# A helical minibinder against an HxlR-type helix-turn-helix protein

This site on a bacterial HTH hxlR-type domain-containing protein poses a problem of mixed chemistry. Arginines and a lysine lie beside aromatic rings, a proline and small polar side chains, so a binder has to cover nonpolar surface without stranding charged or hydrogen-bonding groups away from water.

Target sequence: MAKRQHGSKEHPIVELLDSLGRRWSLRIIWELQDGPVKFRALRKACDGVSPSVLNTRVRELRRLELIRKTDHGYALTSDGKSLAAHLVELDRWARRWRKRHPDT

Starting binder, 86 residues: MSEAQKPAEKELAKLMRKIAKIFQDFYDKFPNLDDLFEEIEDVFQEAMDVADEAEDTGDYILGVKKAKKIVKKMQDITRRAEKASQ

Here is the predicted structure of the unmutated complex.
Amino acid sequence: MAKRQHGSKEHPIVELLDSLGRRWSLRIIWELQDGPVKFRALRKACDGVSPSVLNTRVRELRRLELIRKTDHGYALTSDGKSLAAHLVELDRWARRWRKRHPDT
Amino acid sequence: MSEAQKPAEKELAKLMRKIAKIFQDFYDKFPNLDDLFEEIEDVFQEAMDVADEAEDTGDYILGVKKAKKIVKKMQDITRRAEKASQ
């Protein structure tokens, strides 16, 4: 709720993590990297997440202006594409981390 | 919160659960009606906007009024889907 946001206003990254740290939020950004995806296909790409949960996440990402709805499905905005590029770098870091810790 | 808004907050929560159920049922029943699914998808997102506005303004009575109209929209989309699936 709005009261929860008070503590995170000082650091925009904390606000963003509170929004994007919910399950599926960053996964949706990740799955839209290669172009628009319609709702049913996006649900499948997100491991069969419930339609109501997916709809909630999509709405949140639309309000953050990270995705938009097009005739061909949900697509990244310019800000969404910029964020997705950071996720690609995080993925590269994660692959290096996993090689150092293969039993995890 | 005013005394009249407390029952309306509870009623709005019930309406939002009903809206989510209509959406889920539609998703399950009509997998091949893409245009109507896109309509009900947008209407459900409107419902979430209604709930947020009520919380932001404290006007849950107005939120209930708007959510009831959204239920009617979703029921109309469902009836159109039932007809189209015959």

All structures and effects on binding came from computation, not experiment. Each mutant was built on and compared with the parent sequence, meaning the best design at that point.

## The first helix, the loop and their neighbours

The first mutant changed Q to D at position 24 and P to S at position 31. The binder's Q24, in the first helix, had rested against target P51, while P31, in the loop, had made a backbone hydrogen bond with target R40. The pair was predicted to be strongly deleterious. No reliable binding mode emerged, and neither change could be blamed alone.

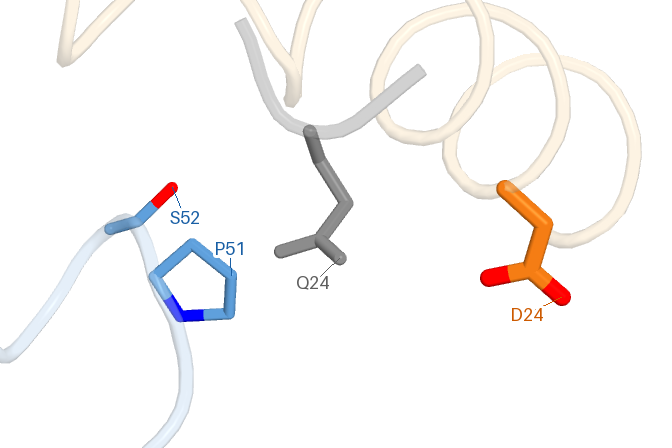
Q to D at position 24, overlaid on the parent's pose near target P51 and S52, with the old side chain gray, the new one orange and target residues blue. Throughout, dashed lines are the polar contacts of just the one model drawn; only those that persist from model to model count as bonds in the text.

Next came F to T at position 23 with Q to F at position 24. F23 had lain across target F39, P51, S52 and N55, with Q24 beside it on P51. This was a far poorer predicted binder. It could not be placed with confidence, suggesting that a ring at 24 was no substitute for one at 23.

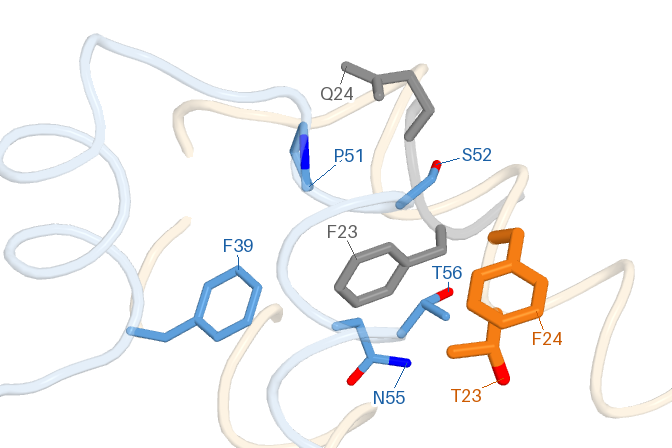
F to T at position 23 and Q to F at position 24, with target F39, P51, S52 and N55.

P to Q at position 31 was combined with E to L at position 41. The proline had met target R40; E41, in the second helix, had touched target F39, hydrogen-bonded to Y74 and formed a salt bridge with K69. The predicted effect was severely deleterious. Leucine cannot make those polar bonds, but with two changes and no dependable pose, the cause stayed open.

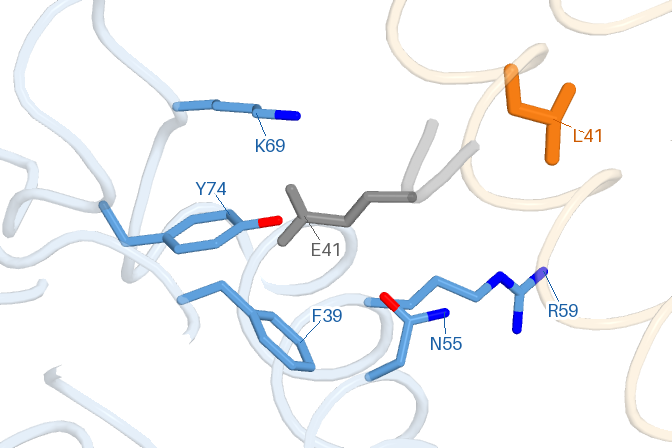
E to L at position 41, overlaid on the parent's pose near target F39, K69 and Y74.

Changing Q to N at position 24 shortened the amide side chain that had leaned on target P51. The mutant was a far better predicted binder and became the parent sequence. N24 sat against target S52 and hydrogen-bonded to it, backbone included. The shorter reach probably put the amide where it could find partners.

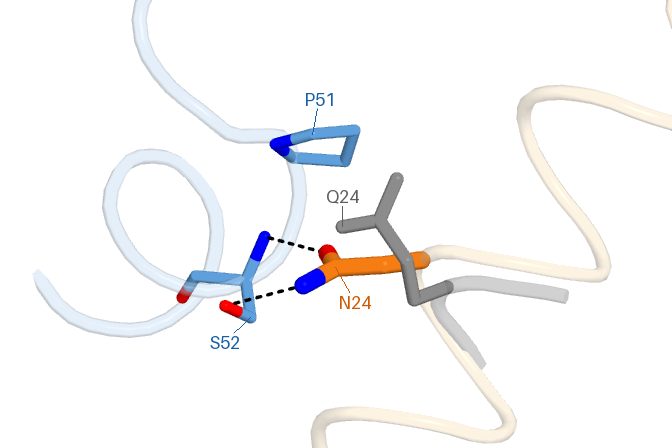
Q to N at position 24, with target P51 and S52.

## The rings around target F39

Y to R at position 27 came with F to M at position 37. Y27 had nestled among target F39, R40, R43 and P51, and F37 had reached F39 from the second helix. Together they were predicted to be highly deleterious. No convincing complex formed; repulsion between arginines and the loss of aromatic packing were both plausible causes.

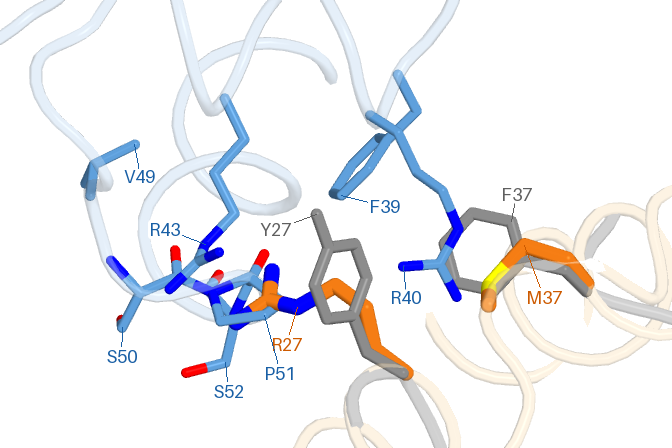
Y to R at position 27 and F to M at position 37, overlaid on the parent's pose near target F39, R40, R43 and P51.

F to V at position 23 replaced the ring spanning target F39, P51, S52 and N55 with a small branched group. A much poorer predicted binder resulted. Valine missed F39 and only grazed the others, apparently too short for the space.

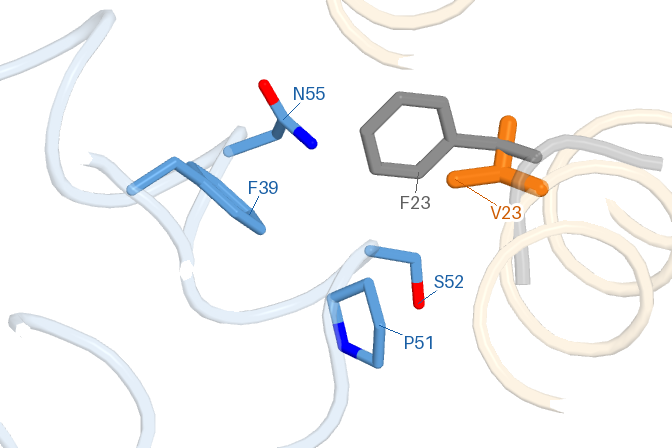
F to V at position 23, with target F39, P51, S52 and N55.

F to L at position 23 put a longer aliphatic group on that same patch. This was predicted to be deleterious, though less so than valine. Leucine kept target P51 and S52 but lost F39 and N55, so the position seemed to reward fuller coverage.

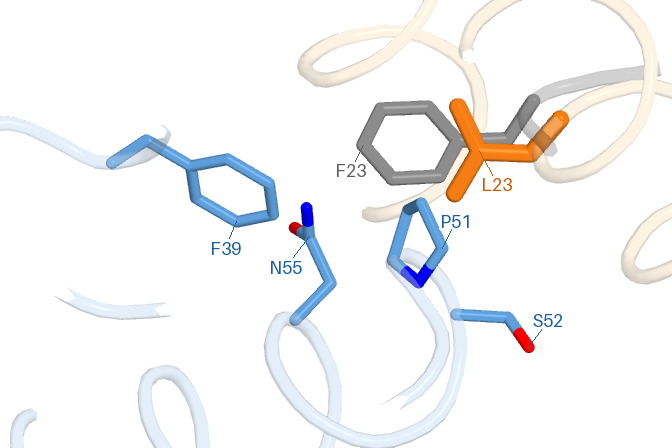
F to L at position 23, with target F39, P51, S52 and N55.

## The acidic face of the second helix

D to G at position 49 and D to L at position 52 replaced aspartates that had each formed salt bridges with target R59 and R63. The mutant was a poorer predicted binder. Both new residues merely brushed R59. Lost charge pairing was the likely cost, although glycine may also have loosened the helix.

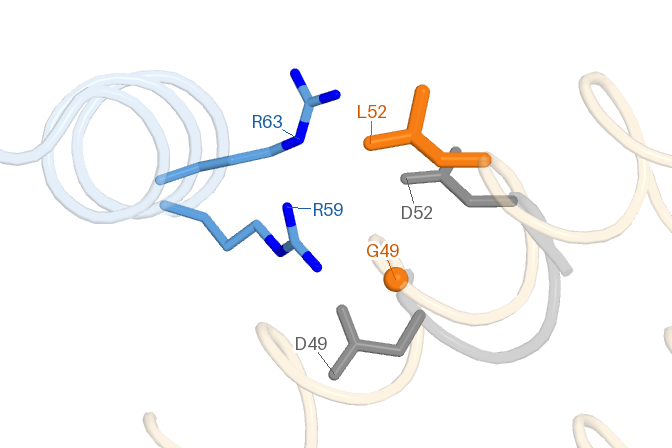
D to G at position 49 and D to L at position 52, with target R59 and R63.

E to W at position 41 placed an indole where glutamate had engaged target F39, N55, K69 and Y74. It was predicted to be strongly deleterious. The model found no trustworthy pose, perhaps because tryptophan was too bulky and could not reproduce the polar bonds.

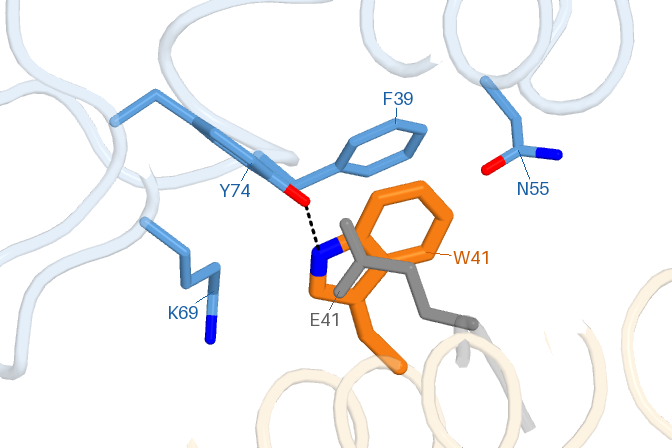
E to W at position 41, with target F39, N55, K69 and Y74.

## The surface beside target R40

Y to W at position 27 enlarged the ring lying among target F39, R40, R43 and P51. This made a far poorer predicted binder. Tryptophan kept those neighbours, and binder D34 gained a salt bridge to R40, but the backbone hydrogen bond between position 27 and R40 disappeared. The larger ring may have disturbed the local fit.

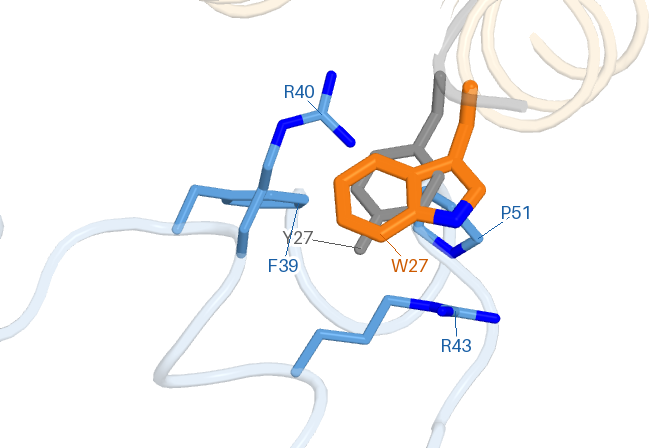
Y to W at position 27, with target F39, R40, R43 and P51.

Y to F at position 27 removed only the hydroxyl from that same ring. The change was predicted to be neutral, and the parent sequence kept tyrosine. Both the packing and the backbone bond survived, implying that ring shape mattered more than the hydroxyl.

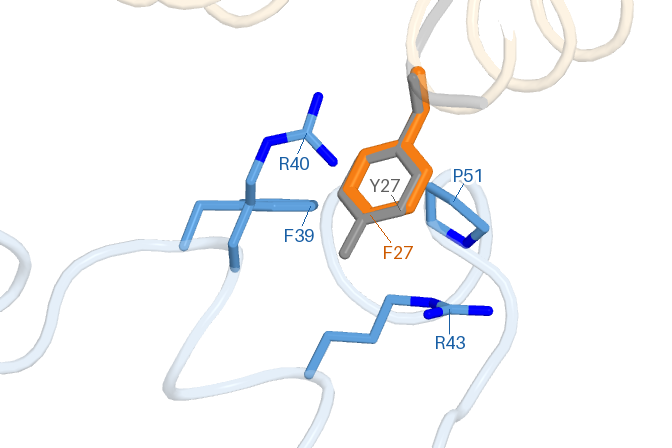
Y to F at position 27, with target F39, R40, R43 and P51.

## Both helices around target N55, F39 and P51

F to D at position 44 exchanged a second-helix ring, which had rested on target S52 and N55, for a carboxylate. Predicted to be beneficial, it entered the parent sequence. D44 hydrogen-bonded to N55, although binder N24 gave up part of its bonding to S52. A polar partner presumably suited the target's amide better.

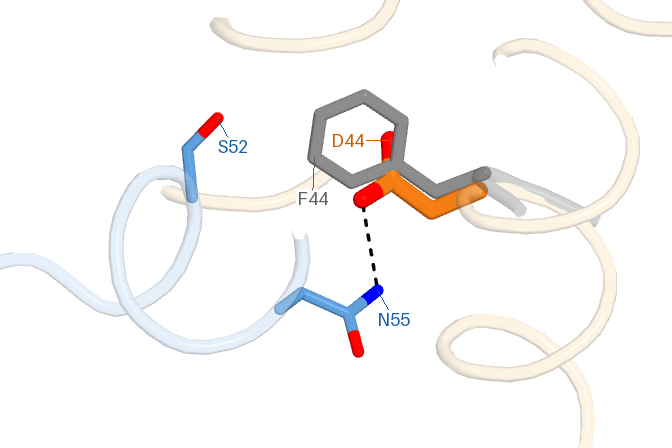
F to D at position 44, with target S52 and N55.

Another mutant paired F to Y at position 23 with F to V at position 37. Both rings had touched target F39, and F23 had also covered P51, S52 and N55. It was a far poorer predicted binder, with an uncertain pose. A buried hydroxyl, a gap beside F39, or both could have been responsible.

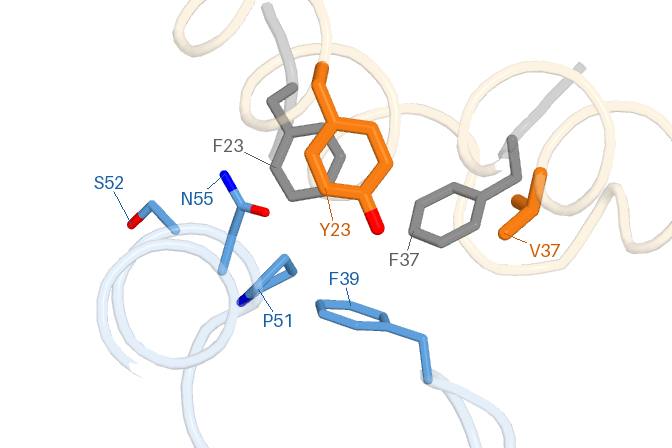
F to Y at position 23 and F to V at position 37, with target F39, P51, S52 and N55.

F to Y at position 37 added a hydroxyl to the ring meeting target F39. The prediction was sharply deleterious. Y37 held no lasting contact, and binder Y27 lost its hold on target R40 and R43, as though accommodating the hydroxyl had shifted the aromatic cluster.

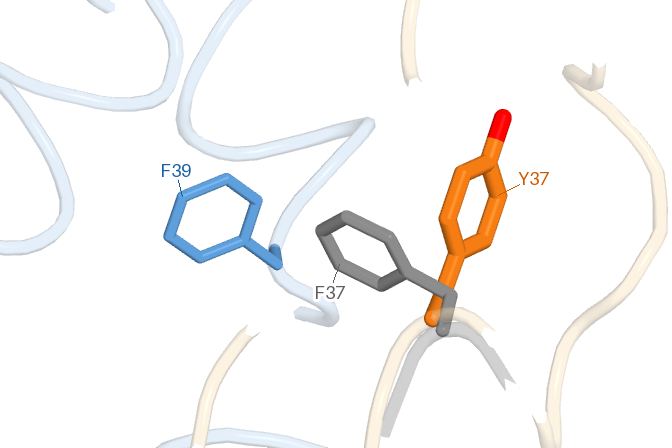
F to Y at position 37, with target F39.

D to F at position 28 arrived with E to D at position 38. D28, in the first helix, had lacked a stable target partner, and E38, in the second, had only skimmed target K69. This better predicted binder became the parent sequence. F28 lay against target R43 and P51, while D38 remained marginal. The added packing was the likelier explanation, but neither change was tested alone.

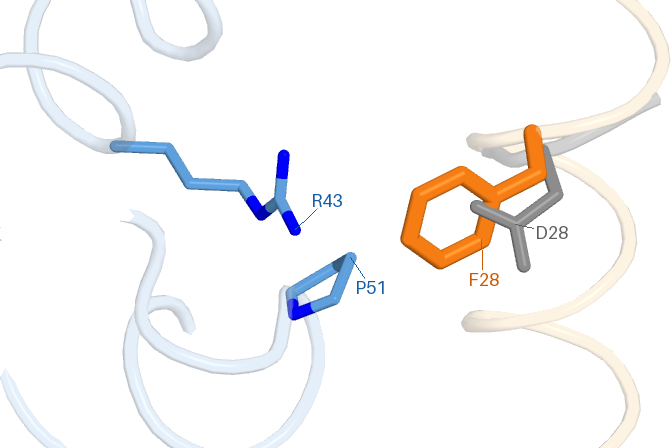
D to F at position 28, with target R43 and P51.

On this background, D to F at position 44 restored the original ring where aspartate had bonded to target N55. The reversal was predicted to be strongly deleterious. F44 again covered target S52 and N55, but its hydrogen bond was gone and binder E41 lost contact with N55. Despite contacts gained elsewhere, this again pointed to a polar preference at 44.

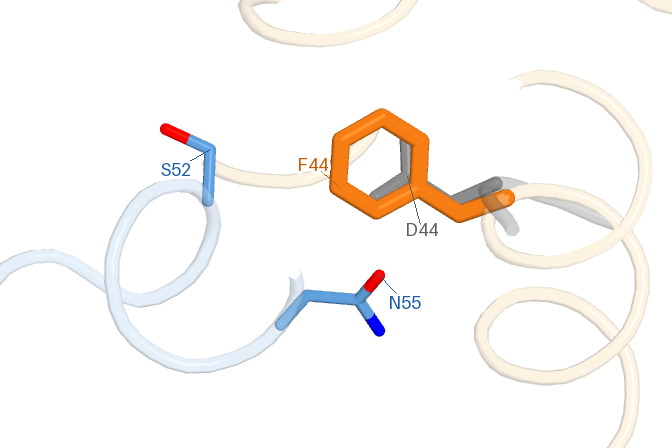
D to F at position 44, with target S52 and N55.

E to Q at position 41 was tried with M to L at position 48. E41 had engaged target F39, N55, K69 and Y74, and M48 had stretched along N55, T56 and R59. The pair was predicted to be neutral and was not kept. Q41 hydrogen-bonded to N55, K69 and Y74, while L48 retained T56 and R59. Polar bonding at 41 may therefore have mattered more than charge.

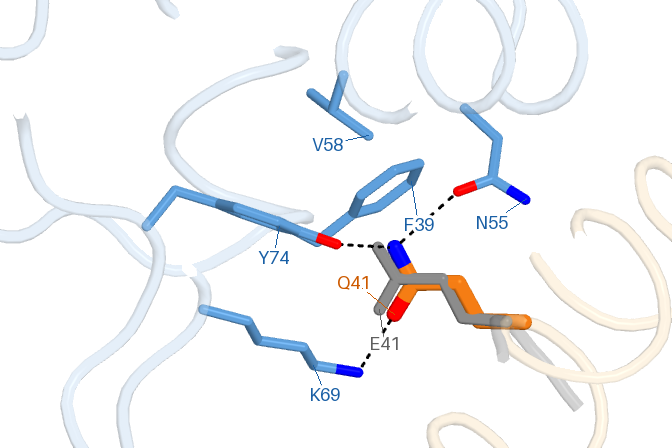
E to Q at position 41, with target F39, N55, K69 and Y74.

## What the target wants

The best design, a far better predicted binder than the start, carried Q to N at position 24, D to F at position 28, E to D at position 38 and F to D at position 44.

Final sequence: MSEAQKPAEKELAKLMRKIAKIFNDFYFKFPNLDDLFDEIEDVDQEAMDVADEAEDTGDYILGVKKAKKIVKKMQDITRRAEKASQ

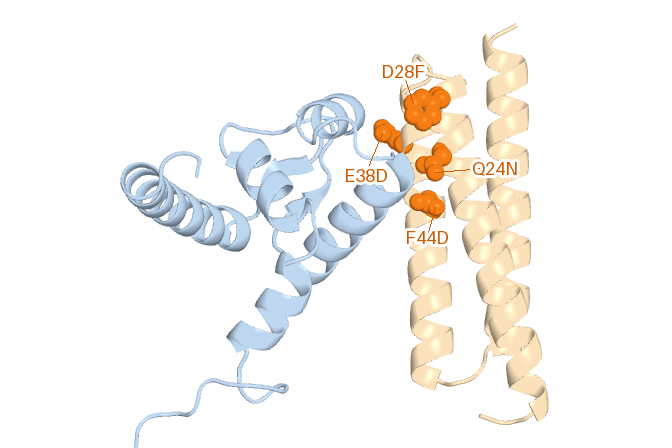
The whole final complex, with the target pale blue, the binder pale orange and side chains that differ from the start as orange spheres.

The predictions favored a closely fitted aromatic cluster around target F39 and P51: phenylalanine at binder positions 23 and 37, tyrosine or phenylalanine at 27, and probably phenylalanine at 28. Beside it they favored short polar side chains, with asparagine at 24 for target S52 and aspartate at 44 for target N55.

Along the second helix, they favored glutamate at 41 facing target K69 and Y74, and aspartates at 49 and 52 facing target R59 and R63. Glutamine at 41 with leucine at 48 was tolerated. Binder D42 and Q45 also made polar contacts but were never varied.

The predictions argued against smaller aliphatic residues at 23, tryptophan at 27 or 41, a ring hydroxyl at 37, phenylalanine at 44, and removing the acids at 49 and 52 together.